# Fitting a nanobody to an archaeal eL8-family protein

The nanobody covers a patch of helices, strands and loops where charged side chains mingle with valines, a proline and exposed backbone. This surface belongs to the target, an archaeal ribosomal protein eL8/eL30/eS12/Gadd45 domain-containing protein. All structures and outcomes here are computed, not measured.

Target sequence: MPEASQLAKILKDSMKGGKYLLGAKEVVSGMKGSRVILCTKSLPPRLGARVRSEAQRQEVPVVDLKATSSELARMLGRPFRVSVIALRSLGENELKQLQR

Starting nanobody: QVQLAESGGGLVQAGGSLRLSCAASGRTFTIYQMGWFRQAPGKERDFVAGIQISSGITYYADSVKGRFTITRDNYKNTLYLQMDSLKPEDTAVYYCKGYVEIPDTGRTRFVWGQGTLVTVSS

Predicted complex (target, then binder):
């Protein structure tokens, strides 16, 4: 698992150009074509189950972050909590880094 | 090339316990995640439990939380699922799934085992 500063860099770089989804509803409905789903430990179990079920169907890896939804929001400079992110653009090396 | 093989399934009465094993074998490779899924007759394959190898983070489906425990033996590349307080609705074929790096290309992919049947009688 990368340190917070490296995670923030990976996220900011991969989210350029609008190739991401935020929130459980958006991620479940729009997951097709995503490279990875990032789940915070703050994600409620029912929503987590829906995300994982769809990720299974779409064959997208799910990475569980140690960060809370509040910590993730701060990393991204967002005024609201972010419990799950789908990244649609991510290099293979960054994908592996997220899981080290 | 990595291969996954499940074992430990069988018939057990409600309230009983079983331990499933998933042995990973093959050439030297990196396993990023492992997990268990199950498929009951007429249903889709559902997530049961998973573990991220590097961090040790575990996660469970709500329906099995508190009853099932996922663990891993690092030395044997073996994933376990301890299933306690089994219920008839836990009856399913249980599959092991891995997310691994292919040594030759460095690309990542999912790998599935063949499955092991668990039947819980009332």
């Amino acid at each position: 698992m990368p340190e917070a500063s490296q995670l923030a860099k990976i996220l900011k770089d991969s989210m350029k150009g609008g190739k991401y989804l935020l929130g459980a509803k958006e991620v479940v409905s729009g997951m097709k074509g995503s490279r990875v789903i990032l789940c915070t430990k703050s994600l409620p179990p029912r929503l987590g189950a829906r995300v994982r079920s769809e990720a299974q169907r779409q064959e997208v890896p799910v990475v569980d972050l140690k960060a809370t939804s509040s910590e993730l929001a701060r990393m991204l400079g967002r005024p609201f909590r972010v419990s799950v992110i789908a990244l649609r653009s991510l290099g293979e090396n960054e994908l592996k880094q997220l899981q080290r | 090339q990595v291969q996954l093989a499940e074992s430990g399934g069988g018939l057990v009465q409600a309230g009983g316990s079983l331990r499933l094993s998933c042995a990973a074998s093959g050439r030297t490779f990196t396993i990023y995640q492992m997990g268990w899924f199950r498929q009951a007759p007429g249903k889709e394959r559902d997530f049961v439990a998973g573990i991220q190898i590097s961090s040790g983070i575990t996660y469970y489906a709500d329906s099995v939380k508190g009853r099932f425990t996922i663990t891993r033996d690092n030395y044997k590349n073996t994933l376990y699922l301890q299933m306690d307080s089994l219920k008839p609705e836990d009856t399913a074929v249980y599959y092991c799934k891995g997310y691994v790096e292919i040594p030759d290309t460095g690309r990542t992919r999912f790998v599935w085992g063949q499955g092991t049947l668990v039947t819980v009688s009332s």

Each mutant is built from and compared with the working design, the best so far. Substitutions are always in the binder, whose binding loops are CDR1, CDR2 and CDR3.

## 1. Position 99

Does changing tyrosine 99 to threonine leave affinity intact?

Prediction: No, it drops. In CDR3, Tyr99 rests against target Pro61 and Gln99. The smaller threonine makes no lasting contact and the binder shifts, suggesting that the ring helps seat it.

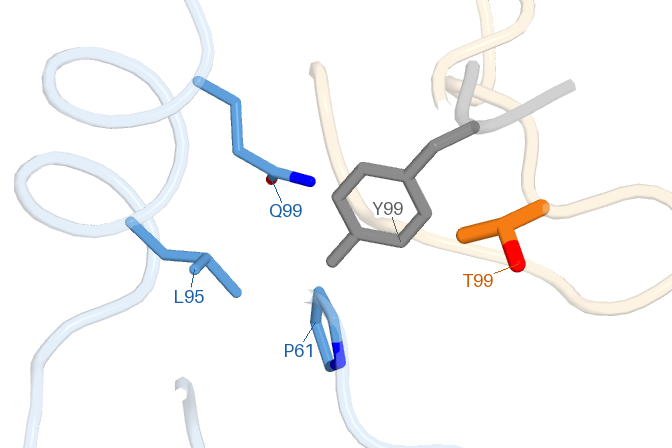
Tyrosine 99 (gray) to threonine (orange), with target Pro61, Leu95 and Gln99 (blue). These views use one predicted model apiece and draw its polar contacts as dashes; the text follows the consensus of the predictions, so the two can differ.

## 2. Positions 52, 54, 59 and 101

Better, worse or tied: glutamine 52 to histidine, serine 54 to aspartate, tyrosine 59 to arginine and glutamate 101 to lysine?

Prediction: Far worse. No reliable complex emerges. The original residues touch target Arg52, Asp64, Lys96 and Arg100, among others. Reversing the charge that pairs with Lys96 may hurt, but no substitution is isolated.

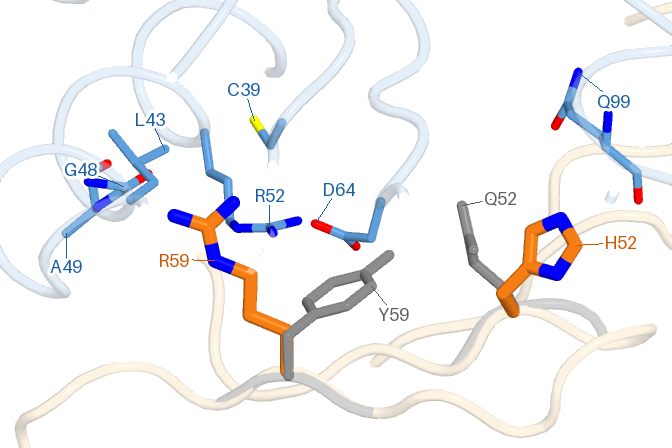
Glutamine 52 to histidine and tyrosine 59 to arginine, overlaid on the earlier complex near target Arg52 and Asp64.

## 3. Position 59

What is the expected effect of tyrosine 59 to threonine?

Prediction: Enhanced binding. This CDR2 tyrosine lies against target Arg52 and Asp64. Threonine keeps the arginine contact and hydrogen-bonds to the aspartate, so its hydroxyl seems better placed. This mutant becomes the working design.

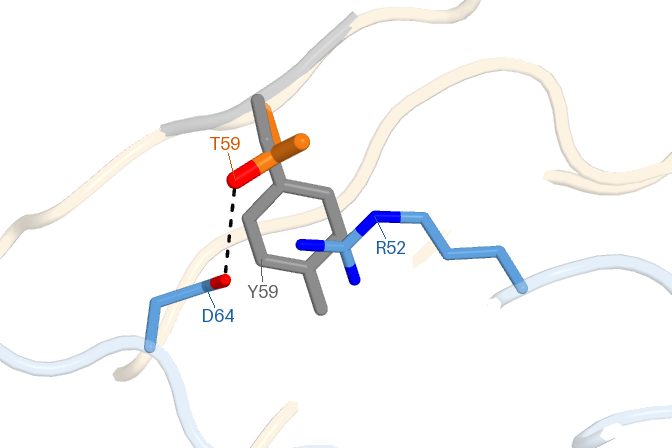
Tyrosine 59 to threonine, with target Arg52 and Asp64.

## 4. Position 52

How does glutamine 52 to glutamate affect recognition?

Prediction: Recognition suffers badly. In CDR2, Gln52 touches target Val63 and Asp64, hydrogen-bonding to the latter's backbone. Glutamate leaves the binder's placement uncertain, plausibly because the aspartate repels it.

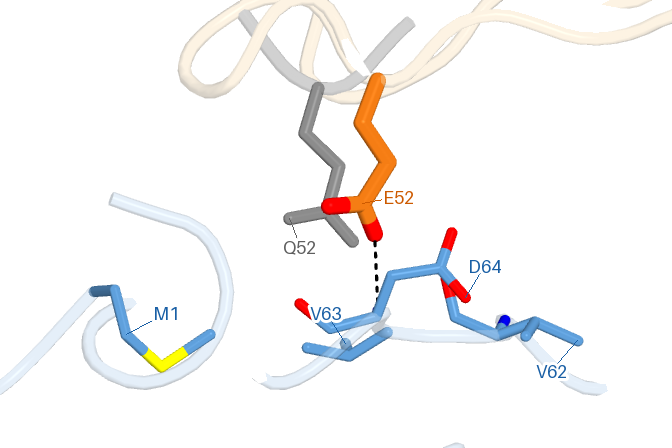
Glutamine 52 to glutamate, with target Val62, Val63 and Asp64.

## 5. Position 33

Would glutamine 33 to glutamate make the complex more or less stable?

Prediction: Much less stable. In CDR1, Gln33 hydrogen-bonds to the target's Gln99 and Val62 backbone. Glutamate cannot donate hydrogen bonds, which may explain why no dependable arrangement appears.

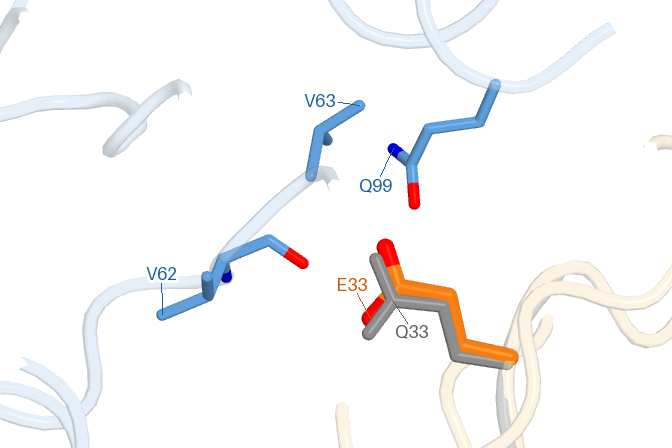
Glutamine 33 to glutamate, overlaid on the earlier complex near target Val62 and Gln99.

## 6. Position 52

Is affinity intact after changing glutamine 52 to threonine?

Prediction: Yes, roughly. Threonine gives up the backbone bond and only grazes target Arg52 and Asp64. The binder shifts, trading contacts elsewhere, and a new bond from its Met34 backbone to target Gln56 may help compensate. Gln52 stays.

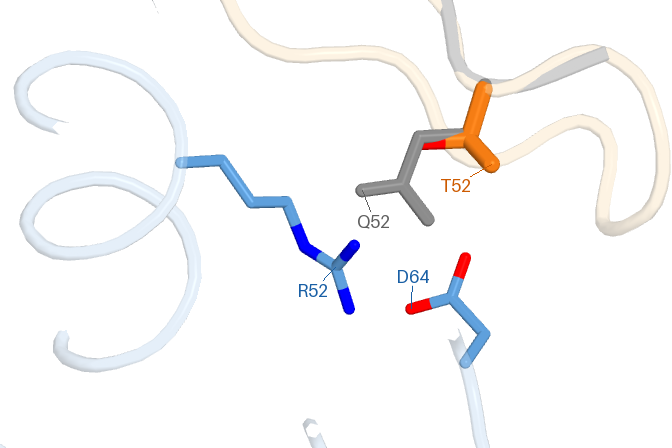
Glutamine 52 to threonine near target Arg52 and Asp64, with the earlier binder overlaid on the new complex.

## 7. Position 108

Is threonine 108 to valine better, worse or a tie?

Prediction: A tie. This CDR3 residue loses its side-chain hydrogen bond to target Glu92 but keeps its backbone bond there and its contact with target Lys96. The hydroxyl looks dispensable, though Thr108 stays.

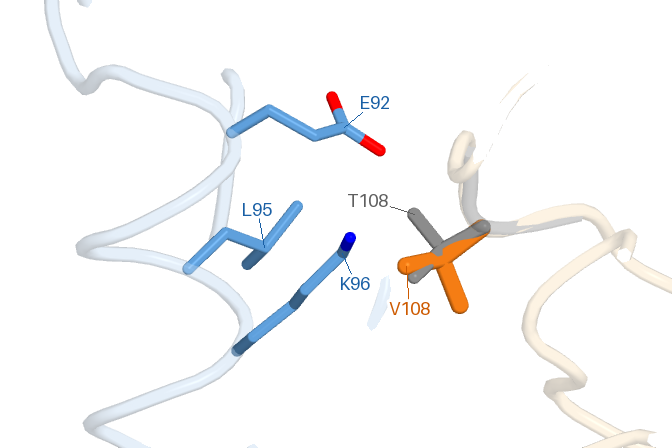
Threonine 108 to valine, with target Glu92 and Lys96.

## 8. Position 54

What should serine 54 to glutamine do to binding?

Prediction: Essentially nothing. This CDR2 position still touches target Arg100 but loses a hydrogen bond to its backbone, apparently a minor one. Ser54 stays.

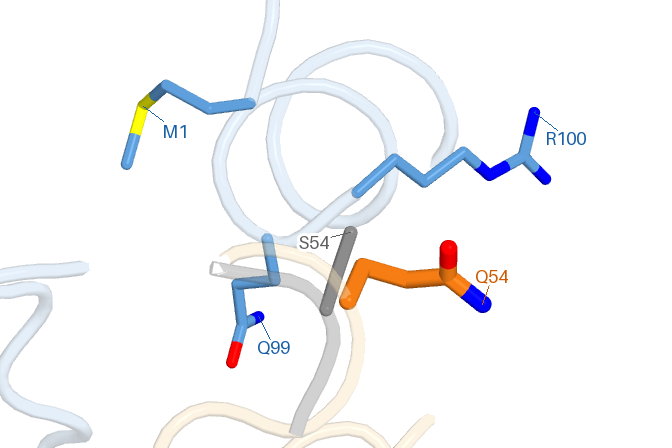
Serine 54 to glutamine, with target Met1 and Arg100.

## 9. Positions 59, 97, 101 and 110

How does recognition respond to threonine 59 to aspartate, lysine 97 to arginine, glutamate 101 to aspartate and phenylalanine 110 to leucine?

Prediction: It suffers greatly. The binder cannot be placed reliably. Asp59 may repel target Asp64, threonine's hydrogen-bond partner, and leucine may cover target Pro61 less well than phenylalanine. The effects cannot be separated.

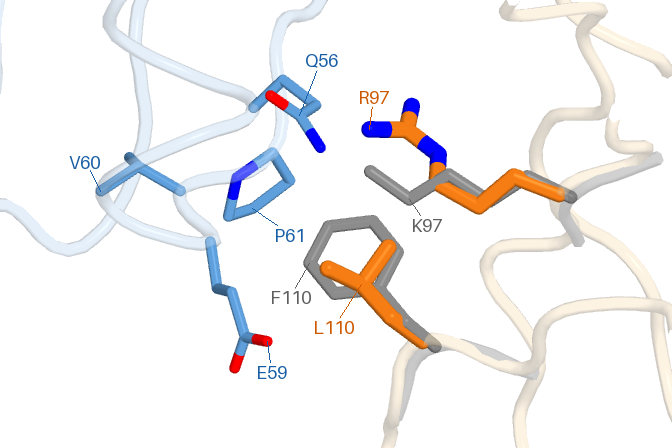
Phenylalanine 110 to leucine and lysine 97 to arginine, with target Gln56, Glu59 and Pro61.

## 10. Position 32

Is the complex more or less stable with tyrosine 32 to isoleucine?

Prediction: Much less stable. The CDR1 ring spans target Lys96 and Gln99, whereas isoleucine reaches only the glutamine. Binder Gln33 and Thr108 also lose hydrogen bonds, so the ring may support neighbouring contacts.

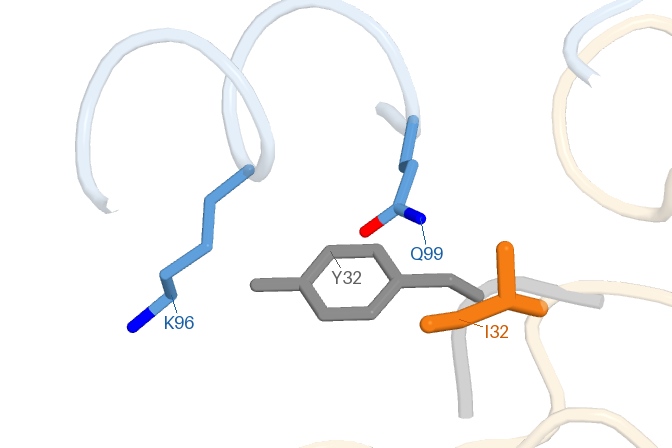
Tyrosine 32 to isoleucine, with target Lys96 and Gln99.

## 11. Positions 57, 99, 106 and 110

Do isoleucine 57 to tyrosine, tyrosine 99 to leucine, glycine 106 to tyrosine and phenylalanine 110 to tyrosine leave affinity intact?

Prediction: No, it falls sharply. The original residues reach target Asp64, Pro61 and Lys96, among others. The mutant yields no trustworthy structure, so contacts cannot identify the cause.

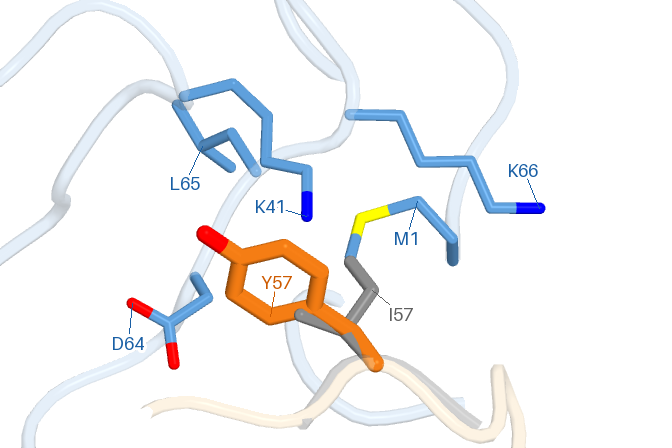
Isoleucine 57 to tyrosine, overlaid on the earlier complex near target Asp64 and Lys66.

## 12. Position 108

Better, worse or tied: threonine 108 to glutamate?

Prediction: Far worse. Threonine hydrogen-bonds to target Glu92, while the mutant finds no convincing fit. Since valine is tolerated, repulsion between glutamates is a likelier cause than the missing hydroxyl.

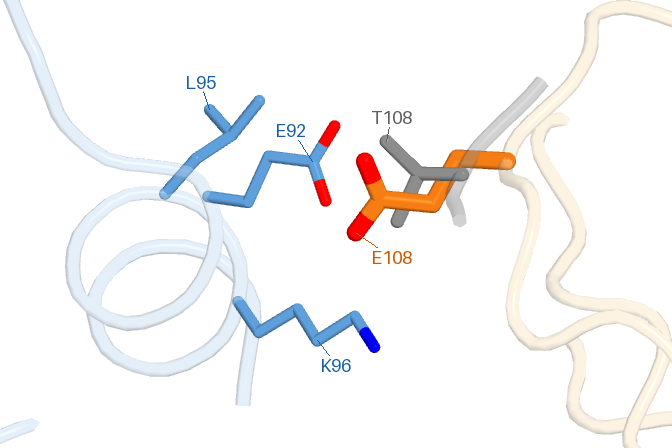
Threonine 108 to glutamate, with target Glu92 and Lys96.

## 13. Position 99

What effect is expected from tyrosine 99 to aspartate?

Prediction: Greatly diminished binding. The ring against target Pro61 and Gln99 is gone, and the binder's position becomes uncertain. A short, charged side chain probably suits the nonpolar proline poorly.

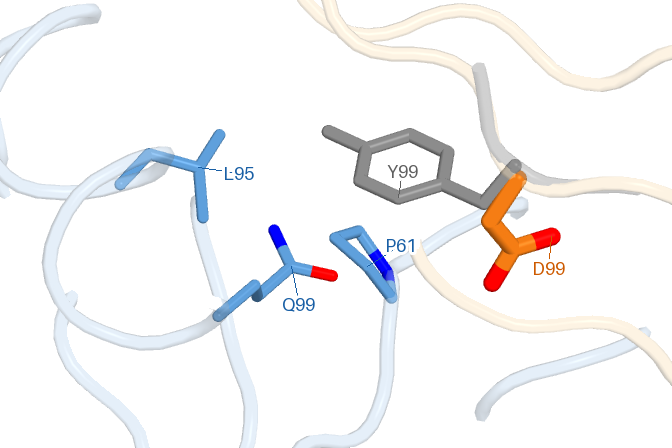
Tyrosine 99 to aspartate, overlaid on the earlier complex near target Pro61 and Gln99.

## 14. Position 110

What does phenylalanine 110 to tyrosine mean for recognition?

Prediction: It suffers severely. In CDR3, Phe110 covers target Glu59, Val60 and Pro61. Tyrosine trades packing against the valine for a hydrogen bond to its backbone. Burying a hydroxyl may be costly, but the contacts do not explain so large a loss.

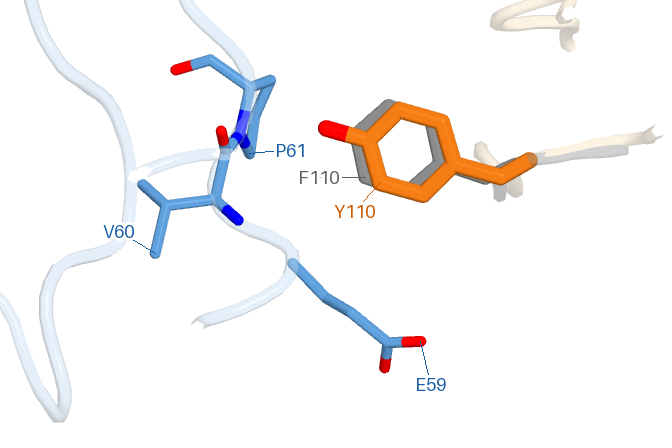
Phenylalanine 110 to tyrosine, with target Glu59, Val60 and Pro61.

## 15. Position 110

Would phenylalanine 110 to tryptophan make the complex more or less stable?

Prediction: More stable. Tryptophan keeps the loop contacts and hydrogen-bonds to the backbone of target Glu59, so a broad ring with its own donor seems to suit this site. The binder also shifts: Asp46 replaces Glu44 in a salt bridge to target Arg57, and binder Gln33 releases target Gln99. Trp110 joins the working design.

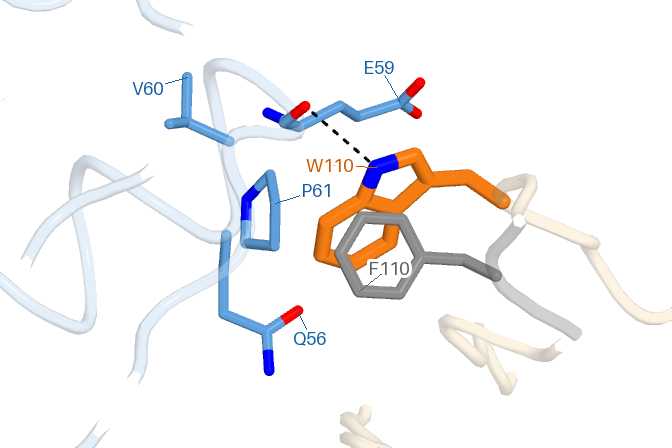
Phenylalanine 110 to tryptophan, with target Glu59, Val60 and Pro61.

## 16. Position 99

Does tyrosine 99 to phenylalanine preserve affinity?

Prediction: Yes, approximately. The hydrogen bond that tyrosine now makes to target Gln99 disappears, but the ring still meets target Pro61, and binder Thr108 regains bonds to target Glu92. The ring appears to matter more than its hydroxyl. Tyr99 stays.

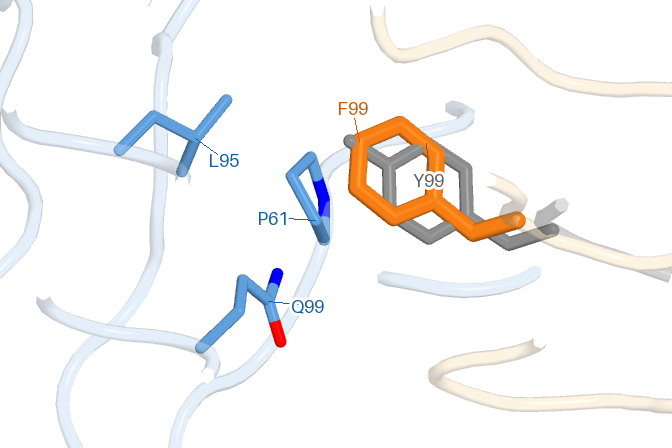
Tyrosine 99 to phenylalanine, with target Pro61 and Gln99.

## 17. Position 110

Does tryptophan 110 to arginine rate as better, worse or a tie?

Prediction: Far worse. No credible complex results. Arginine could in principle pair with target Glu59, but presumably cannot replace the ring lying over target Val60 and Pro61.

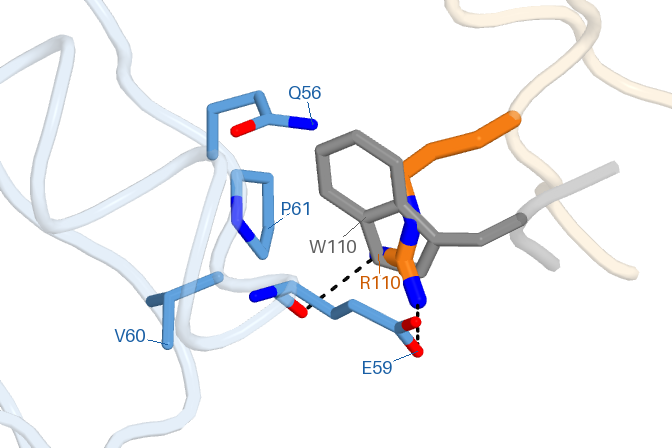
Tryptophan 110 to arginine, with target Glu59, Val60 and Pro61.

## 18. Positions 34, 54, 55 and 108

What is expected from methionine 34 to glutamate, serine 54 to lysine, serine 55 to threonine and threonine 108 to glutamine?

Prediction: Enhanced binding. Positions 54 and 108, by now making little contact, gain hydrogen bonds to the target's Arg100 backbone and Gln99, respectively. Glu34 keeps the backbone bond to target Gln56, and Thr55 the bond to target Asp64. The longer side chains at 54 and 108 may help, but none can be credited alone. All four substitutions are kept.

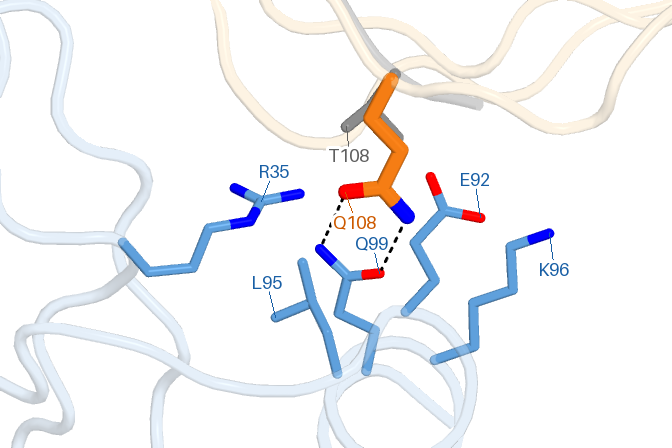
Threonine 108 to glutamine, with target Glu92, Lys96 and Gln99.

## What does this target want from a binder?

The last mutant is the best overall, predicted to bind far better than the start. It carries Glu34, Lys54, Thr55, Thr59, Gln108 and Trp110.

Final nanobody: QVQLAESGGGLVQAGGSLRLSCAASGRTFTIYQEGWFRQAPGKERDFVAGIQIKTGITTYADSVKGRFTITRDNYKNTLYLQMDSLKPEDTAVYYCKGYVEIPDTGRQRWVWGQGTLVTVSS

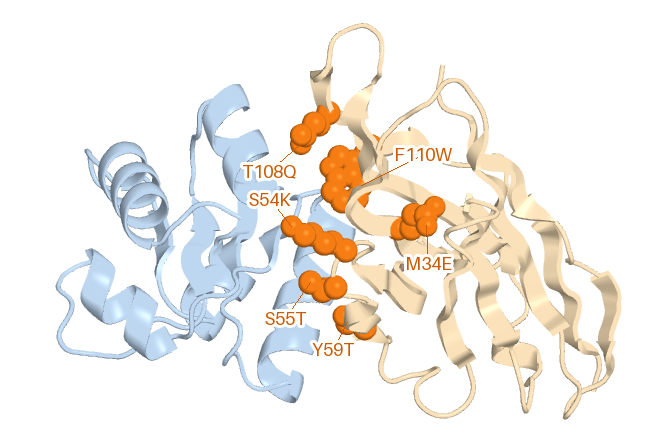
The final complex, with the target pale blue, the binder pale orange and substituted side chains as orange spheres.

The predictions favor aromatic rings around target Pro61: tryptophan at binder position 110, and tyrosine or phenylalanine at 99. They also favor binder Tyr32 against target Gln99, and binder Gln33 bonded to the backbone of target Val62. Near target Arg52 and Asp64, neutral polar residues fare well: glutamine or threonine at binder position 52, and threonine at 59. Binder positions 54 and 108 allow more variety.

The modelled results argue against glutamate at binder positions 33, 52 and 108, threonine or aspartate at 99, isoleucine at 32, and tyrosine or arginine at 110. Acidic residues are not excluded everywhere, since the best design has one at position 34, which meets the target through its backbone.